A proline set in a β-strand, between a glycine and a lysine, marks this site on a thioredoxin-dependent peroxiredoxin from Thermoplasmata. The binder was an 87-residue minibinder. All structures and binding outcomes here were predicted by computer, and none was measured.

Target sequence, possibly one domain of the protein: MIEDFEDKRPLSVGDRFPDFELQDENGDVVRMSDLLGRRIVMFFYPKDNTSGCTREAKEFSEVRTMLEEKGILLFGISKDSVRSHRNFIDKQELNVRLLSDPDHVLMEQVGAWGPKISYGKMTVGAIRSTFIISEGGLVENVWRNVRVPGHVENVVKFLLG

Starting binder: EEIKPKKLLSEVIEFLLNKIKGMEKLRRILKEYGEKVKEKYGDKTAFLEMTRNKEGYLLIMIKVEGLKKPALFAVKGDKVLVQNYIQ

Structure prediction before any mutation:
């Protein structure tokens, strides 16, 4: 019936965010179940040390302390390794925790990995996305196919407004 | 300028189903896509592009007249990844 068709729709407002178990930049395991009770911002980005991803990560880093003072956790997610994330944080002096999804399993589950058009050609890869997840683990908002300029400001406006 | 006859989405889906044998999950998804779009928007004309990349994905783009973004399908093994499935 219609349920099979909806299995193909992207994760949306009101849906339960998938459970996950991923390592941060220090190799420490972060589980979605351990984060319940806290509001969460998760930004999915294509690759460490590229200009757009560096700008996005720096802009989120600038607001992280304020978000955490308001009880809001912040994580970035990419397919890069733990070591790559550690180096990225050190090189760019980032104030953010980064989770490694090297097989892009979580990225696929939330629609942050898939087919896209890049320079007029079909390809497969990361789709820049940001989720707000409620204290109960439900999606409060999602931005997909994000363009970096102005994006972090829009996320903060949603959170505070 | 040579003008080729436009194909209806239903004809594009039928072509795809005849071309892609043995990919039962993809075939089901494409059939459901065609039925849902037809139900919501009518049987519009559509453009199809199909290719295979070096990572082994079969990539399918269906651009339906009047919809802003093409539907995209990436297939590898039993996995089917979709973008813009419903607009």
């Amino acid at each position: 019936m219609i349920e099979d068709f909806e299995d193909k729709r992207p994760l949306s407002v009101g849906d339960r965010f998938p459970d996950f178990e991923l390592q941060d930049e220090n190799g420490d395991v972060v589980r979605m179940s351990d984060l319940l009770g806290r509001r969460i911002v998760m930004f999915f980005y294509p690759k460490d040390n590229t200009s757009g991803c560096t700008r996005e990560a720096k802009e989120f880093s600038e607001v992280r302390t304020m978000l955490e003072e308001k009880g809001i956790l912040l994580f970035g997610i990419s397919k890069d390794s733990v070591r790559s994330h550690r180096n990225f944080i050190d090189k760019q002096e980032l104030n953010v925790r980064l989770l490694s999804d090297p097989d892009h399993v979580l990225m696929e589950q939330v629609g942050a990995w898939g087919p896209k058009i890049s320079y007029g050609k079909m390809t497969v890869g990361a789709i820049r996305s940001t989720f707000i997840i409620s204290e109960g683990g439900l999606v409060e908002n999602v931005w997909r196919n994000v363009r970096v300029p102005g994006h972090v400001e829009n996320v903060v406006k949603f959170l505070l407004g | 300028e040579e003008i080729k006859p436009k194909k209806l989405l239903s004809e594009v889906i039928e072509f795809l189903l005849n071309k892609i044998k043995g990919m039962e999950k993809l075939r089901r998804i494409l059939k459901e896509y065609g039925e849902k779009v037809k139900e919501k928007y009518g049987d519009k004309t559509a453009f199809l592009e199909m290719t295979r990349n070096k990572e082994g994905y079969l990539l399918i783009m269906i651009k339906v007249e009047g919809l802003k973004k093409p539907a995209l399908f990436a297939v590898k093994g039993d996995k089917v990844l979709v973008q813009n499935y419903i607009q």

At the start, the binder's sheet covered target Pro115, Met122 and Val124, and its second helix met target Phe5 and Lys8. Its C-terminal loop reached target Glu108 and Ile127. Each variant was compared with the parent sequence, the best design up to that point.

The first variant had tyrosine in place of Phe73, tyrosine in place of Lys79 and leucine in place of Gln83, and was expected to reduce affinity sharply. No reliable complex emerged. Binder Lys79 had formed a salt bridge with target Glu108, which tyrosine cannot do, while Gln83 had rested on target Pro115 and Ile127.

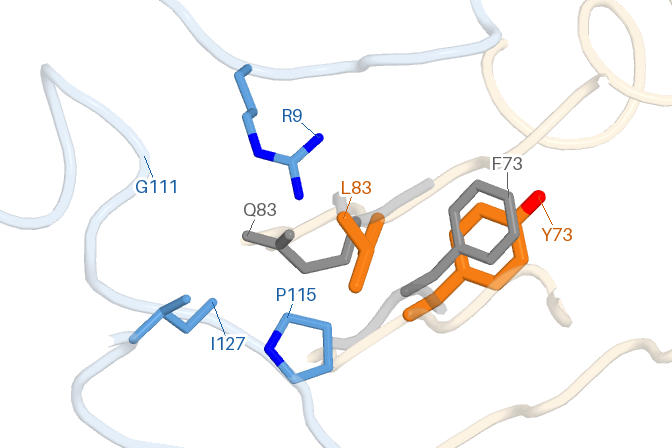
Leucine at binder position 83 and tyrosine at 73 near target Pro115 and Ile127, with old side chains gray, new ones orange and target residues blue. Each close-up shows one of several predicted models, with close polar atoms joined by dashes; the text goes by what most predictions agree on, which may be fewer bonds.

Glutamate in place of Lys36, isoleucine in place of Lys38 and lysine in place of Glu49 were predicted to be helpful. Helical Lys36 had only grazed target Phe5, whereas glutamate formed salt bridges with target Lys8 and Arg9, and binder Glu32 also paired with Lys8. Position 38 made no lasting contact, and 49 loosened against target Met122. Charge complementarity plausibly explained the gain, though no mutation was tested alone. All three entered the parent sequence.

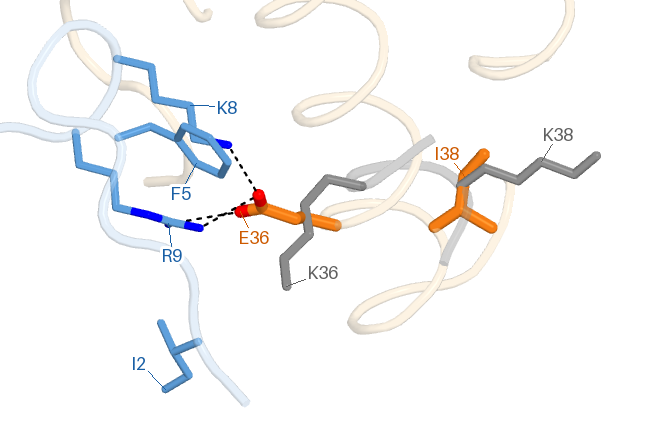
Glutamate at binder position 36 and isoleucine at 38, with target Phe5, Lys8 and Arg9.

A variant with tyrosine in place of Phe73, asparagine in place of Leu81 and asparagine in place of Gln83 was predicted to be harmful. Asn81 hydrogen-bonded to target Glu108, and Asn83 traded a hydrogen bond to the target's Gly111 backbone for bonds to its Pro115 backbone and Asn145. Tyr73 stayed marginal. The new bonds may not have repaid the loss of leucine's hydrophobic packing and of the salt bridge from binder Glu36 to target Lys8.

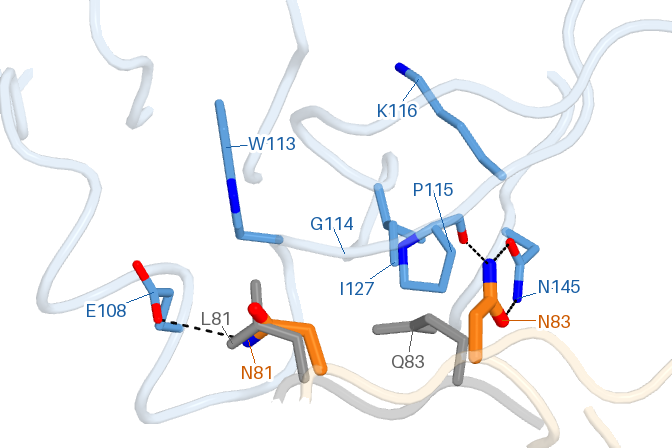
Asparagines at binder positions 81 and 83, with target Glu108, Pro115 and Asn145.

Leucine in place of Tyr57, methionine in place of Gln83 and glutamate in place of Tyr85 were expected to reduce affinity greatly. The binder could not be placed with confidence. The mutations removed aromatic rings from target Val124 and from target Lys8 and Arg9, along with the amide that bonded to target Gly111.

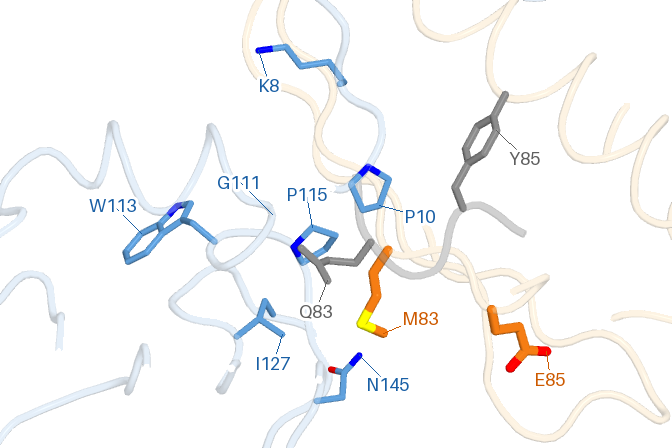
Methionine at binder position 83 and glutamate at 85, with target Lys8, Gly111 and Pro115.

Alanine in place of Val75, proline in place of Gln83 and proline in place of Ile86 were expected to enhance affinity. Position 75 stayed out of contact and the prolines only brushed the target, but the binder shifted. Its Thr51, Leu59 and Leu81 gained contacts with target Met122, Thr123 and Val124, respectively, and its Asn84 now lay where Gln83 had, against target Pro115 and Ile127. Proline restricts the backbone, so a stiffer loop may have favored this fit. Although the salt bridges to target Lys8 were lost, this became the parent sequence.

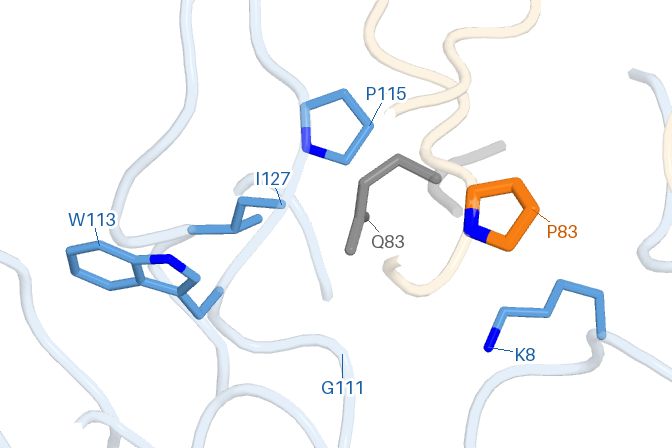
Proline at binder position 83, with target Lys8, Pro115 and Ile127.

With aspartate in place of Lys69, isoleucine in place of Ala74 and leucine in place of Tyr85, the prediction was very harmful. No dependable pose was found. Positions 69 and 85 had made little or no contact, but Ala74, on the binder's third strand, sat against target Pro115, where a branched side chain may not have fitted.

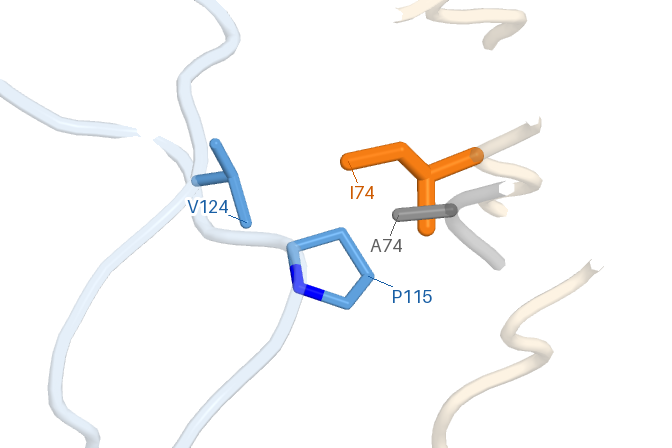
Isoleucine at binder position 74, with target Pro115 and Val124.

A steep drop in affinity was expected from alanine in place of Glu36, tryptophan in place of Ala74 and glutamine in place of Asn84. Again the complex was uncertain. Tryptophan could have crowded target Pro115, and alanine offered less surface to target Phe5. Binder Asn84 had hydrogen-bonded to the target's Pro115 backbone and Asn145, a geometry the longer glutamine might not match.

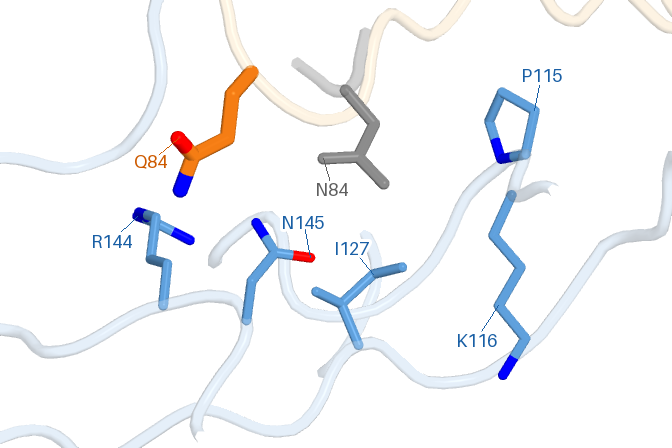
Glutamine at binder position 84, with target Pro115, Ile127 and Asn145.

Arginine in place of Lys25, histidine in place of Leu59 and isoleucine in place of Val80 were predicted to be highly harmful, and yielded no trustworthy pose. Lys25 had stayed clear of the target, and Val80 had touched target Lys8. Leu59 had lain against target Met122 and Thr123, so a polar ring in that largely hydrophobic contact was the likeliest cause.

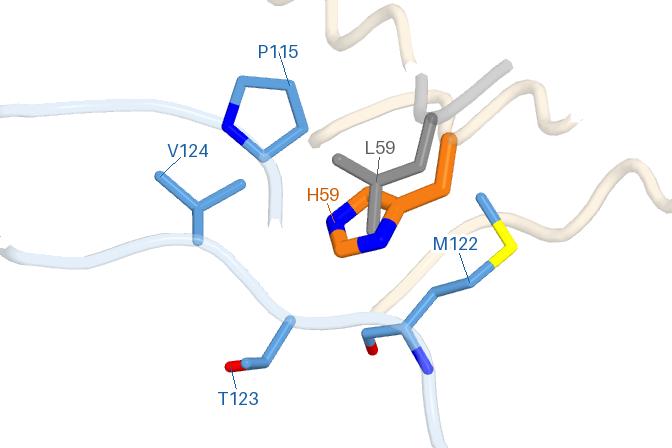
Histidine at binder position 59, with target Met122 and Thr123.

Leucine in place of Ile60, alanine in place of Leu72 and isoleucine in place of Val80 were expected to reduce affinity substantially. Positions 60 and 80 kept their contacts. Leu72 had spanned target Pro115, Lys116, Ile117 and Met122, whereas alanine reached only Pro115. Binder Met61 and Pro70 picked up target Ile117, apparently without making up for the missing leucine.

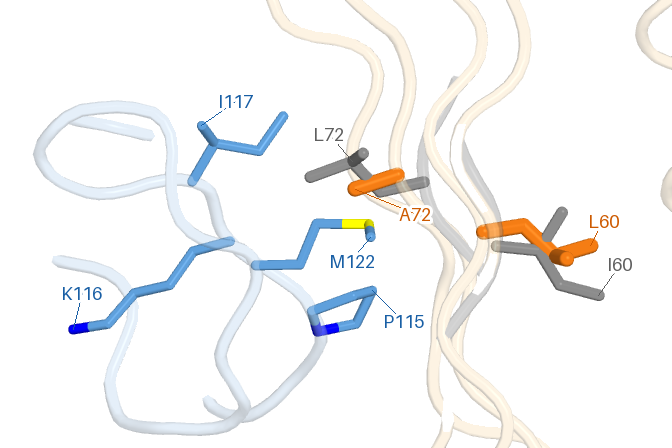
Alanine at binder position 72 and leucine at 60, with target Pro115, Lys116, Ile117 and Met122.

Predictions were also very harmful for methionine in place of Tyr33, phenylalanine in place of Tyr57 and glutamine in place of Val82. Gln82 kept valine's contacts with target Pro10 and Gly111, but position 33 let go of target Phe5 and 57 of target Val124. Even a ring lacking only the hydroxyl failed to hold the latter contact in this variant.

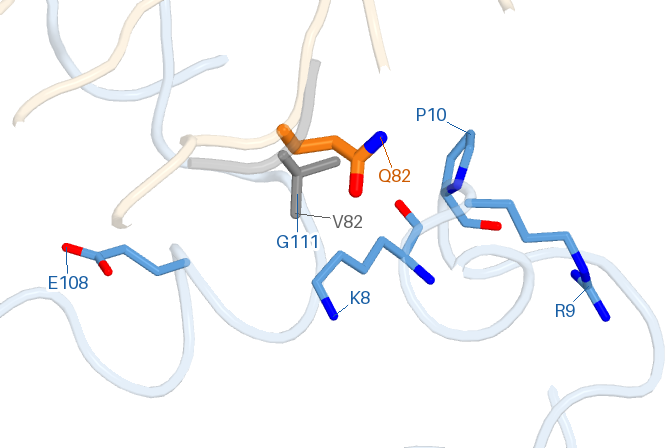
Glutamine at binder position 82, with target Pro10 and Gly111.

Lysine in place of Arg28, isoleucine in place of Glu36 and lysine in place of Tyr57 were expected to reduce affinity markedly. Position 28 remained outside the interface. Ile36 lost target Phe5, and Lys57 only skimmed target Val124, perhaps because a flexible, charged chain covers a hydrophobic residue poorly.

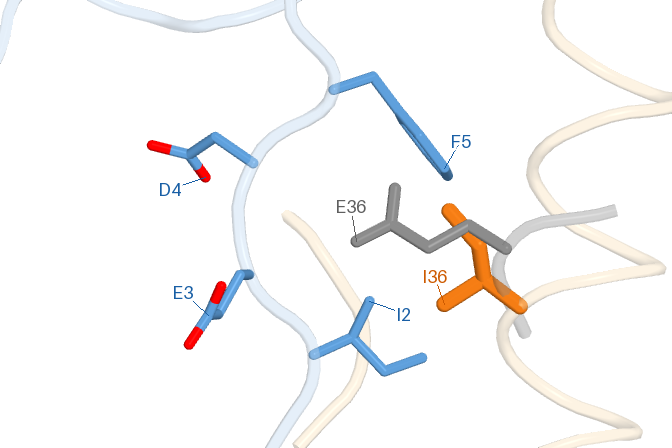
Isoleucine at binder position 36, with target Asp4 and Phe5.

The variant with phenylalanine in place of Tyr33, valine in place of Pro83 and isoleucine in place of Pro86 was predicted to do considerable harm. Phe33 lost target Phe5. Val83 gained target Pro115, but the binder moved, pulling its Lys49 off target Met122 and its Leu81 off target Val124. This was consistent with the prolines holding the loop in shape.

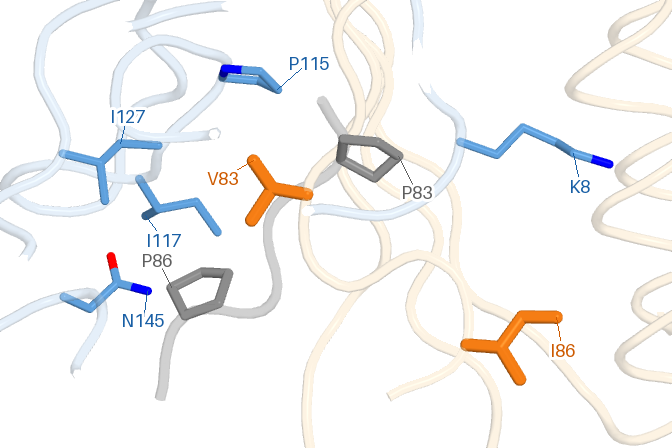
Valine at binder position 83 and isoleucine at 86, with target Pro115, Ile117 and Asn145.

Phenylalanine in place of Leu72, phenylalanine in place of Val80 and arginine in place of Gln87 were expected to reduce affinity. Phe72 kept leucine's partners, and Phe80 added target Phe5 as binder Glu32 lost it. Arg87 formed a salt bridge with target Asp15 and a hydrogen bond to the target's Pro10 backbone, but approached the like-charged target Arg9. Repulsion may have contributed, though the contacts gave no clear explanation.

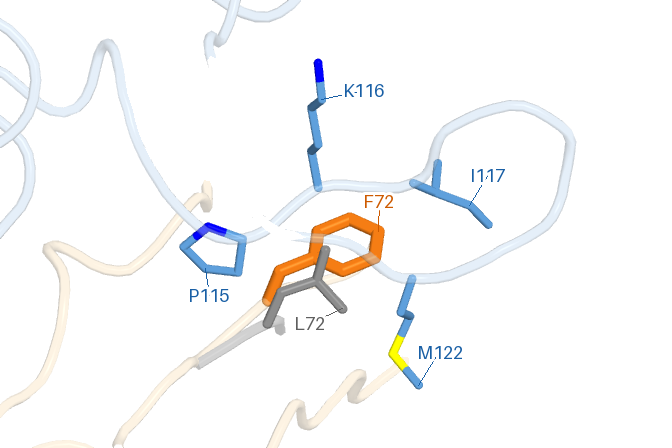
Phenylalanine at binder position 72, with target Pro115, Lys116, Ile117 and Met122.

Arginine in place of Glu36, glutamine in place of Val80 and aspartate in place of Asn84 were predicted to be severely harmful. The binder shifted, and all three positions disengaged from the target. Aspartate has asparagine's shape but lacks its side-chain hydrogen-bond donor, which could explain its release from target Pro115 and Asn145.

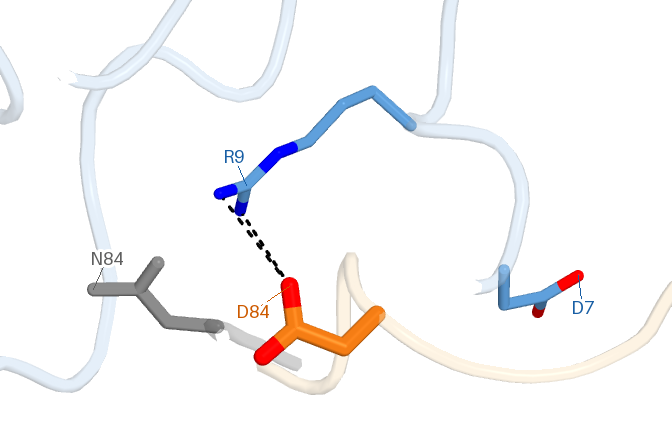
Aspartate at binder position 84, with target Asp7 and Arg9 and the old binder laid onto the new pose.

Lower affinity was expected with tryptophan in place of Ile29, leucine in place of Lys49 and tyrosine in place of Asn84. Trp29 kept target Lys8 and added Asp7, but the pose changed and binder positions 49 and 51 slipped from target Met122. Tyr84 touched target Asn145 without asparagine's hydrogen bonds, suggesting that bulk could not replace them.

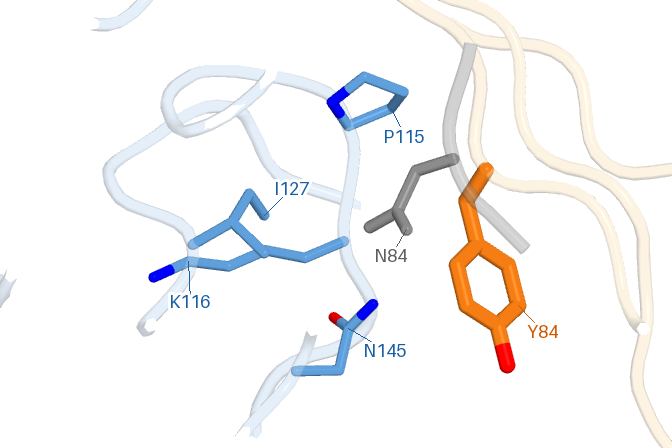
Tyrosine at binder position 84, with target Pro115, Ile127 and Asn145.

Glutamine in place of Tyr33, proline in place of Tyr41 and glutamate in place of Gln87 were predicted to be harmful. Gln33 left target Phe5 and only grazed target Lys8 and Arg9, while position 87 lost its faint contact with target Arg147. Position 41 touched no target residue, but proline might have disturbed its helix.

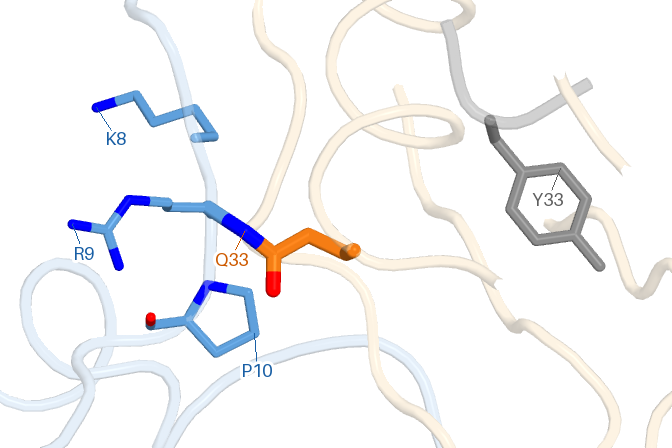
Glutamine at binder position 33, with target Lys8, Arg9 and Pro10 and the old binder laid onto the new pose.

Phenylalanine in place of Tyr41, arginine in place of Ala74 and histidine in place of Tyr85 were expected to reduce affinity heavily. No convincing complex formed. Of the replaced residues, only Ala74 had been in firm contact, and arginine, like isoleucine and tryptophan, was probably too large beside target Pro115.

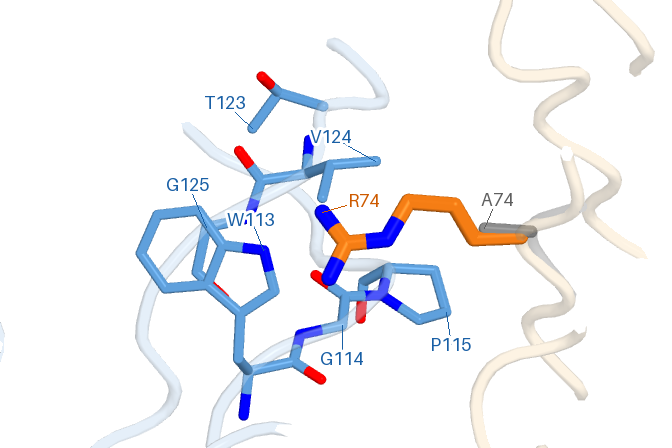
Arginine at binder position 74, with target Gly114, Pro115 and Val124 and the variant laid onto the earlier design's pose.

The best design overall carried Glu36, Ile38, Lys49, Ala75, Pro83 and Pro86. Its interface was confidently modelled, and its predicted affinity was far better than that of the start.

Final binder: EEIKPKKLLSEVIEFLLNKIKGMEKLRRILKEYGEEVIEKYGDKTAFLKMTRNKEGYLLIMIKVEGLKKPALFAAKGDKVLVPNYPQ

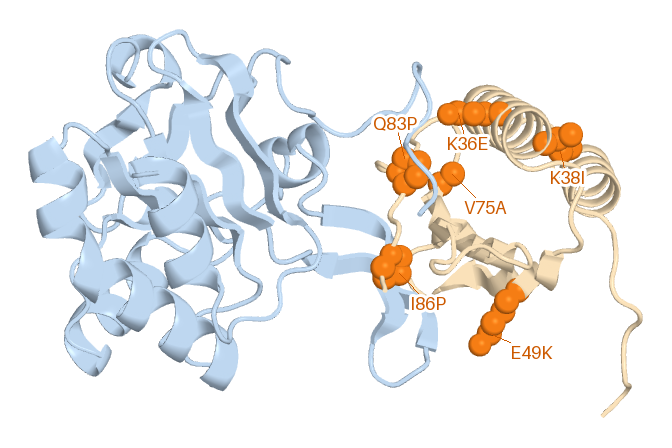
The whole final complex, with the target pale blue, the binder pale orange and side chains that differ from the start as orange spheres.

Because mutations came in groups, the preferences at single positions remained inferences. The predictions favored a close, mostly hydrophobic fit over the target's strands: binder Leu72 across target Pro115, Lys116, Ile117 and Met122, binder Leu59 and Met61 on target Met122, and binder Tyr57 and Leu81 on target Val124. Binder position 74 appeared to need a side chain as small as alanine against target Pro115.

In the binder's loop, the predictions favored prolines at 83 and 86, Asn84 hydrogen-bonded to target Pro115 and Asn145, and Lys79 paired with target Glu108. On its helix they favored Tyr33 and Glu36 against target Phe5. They argued against bulk at 74, shrinking 72, polar replacements at 59 or 81, and giving up either tyrosine or Asn84.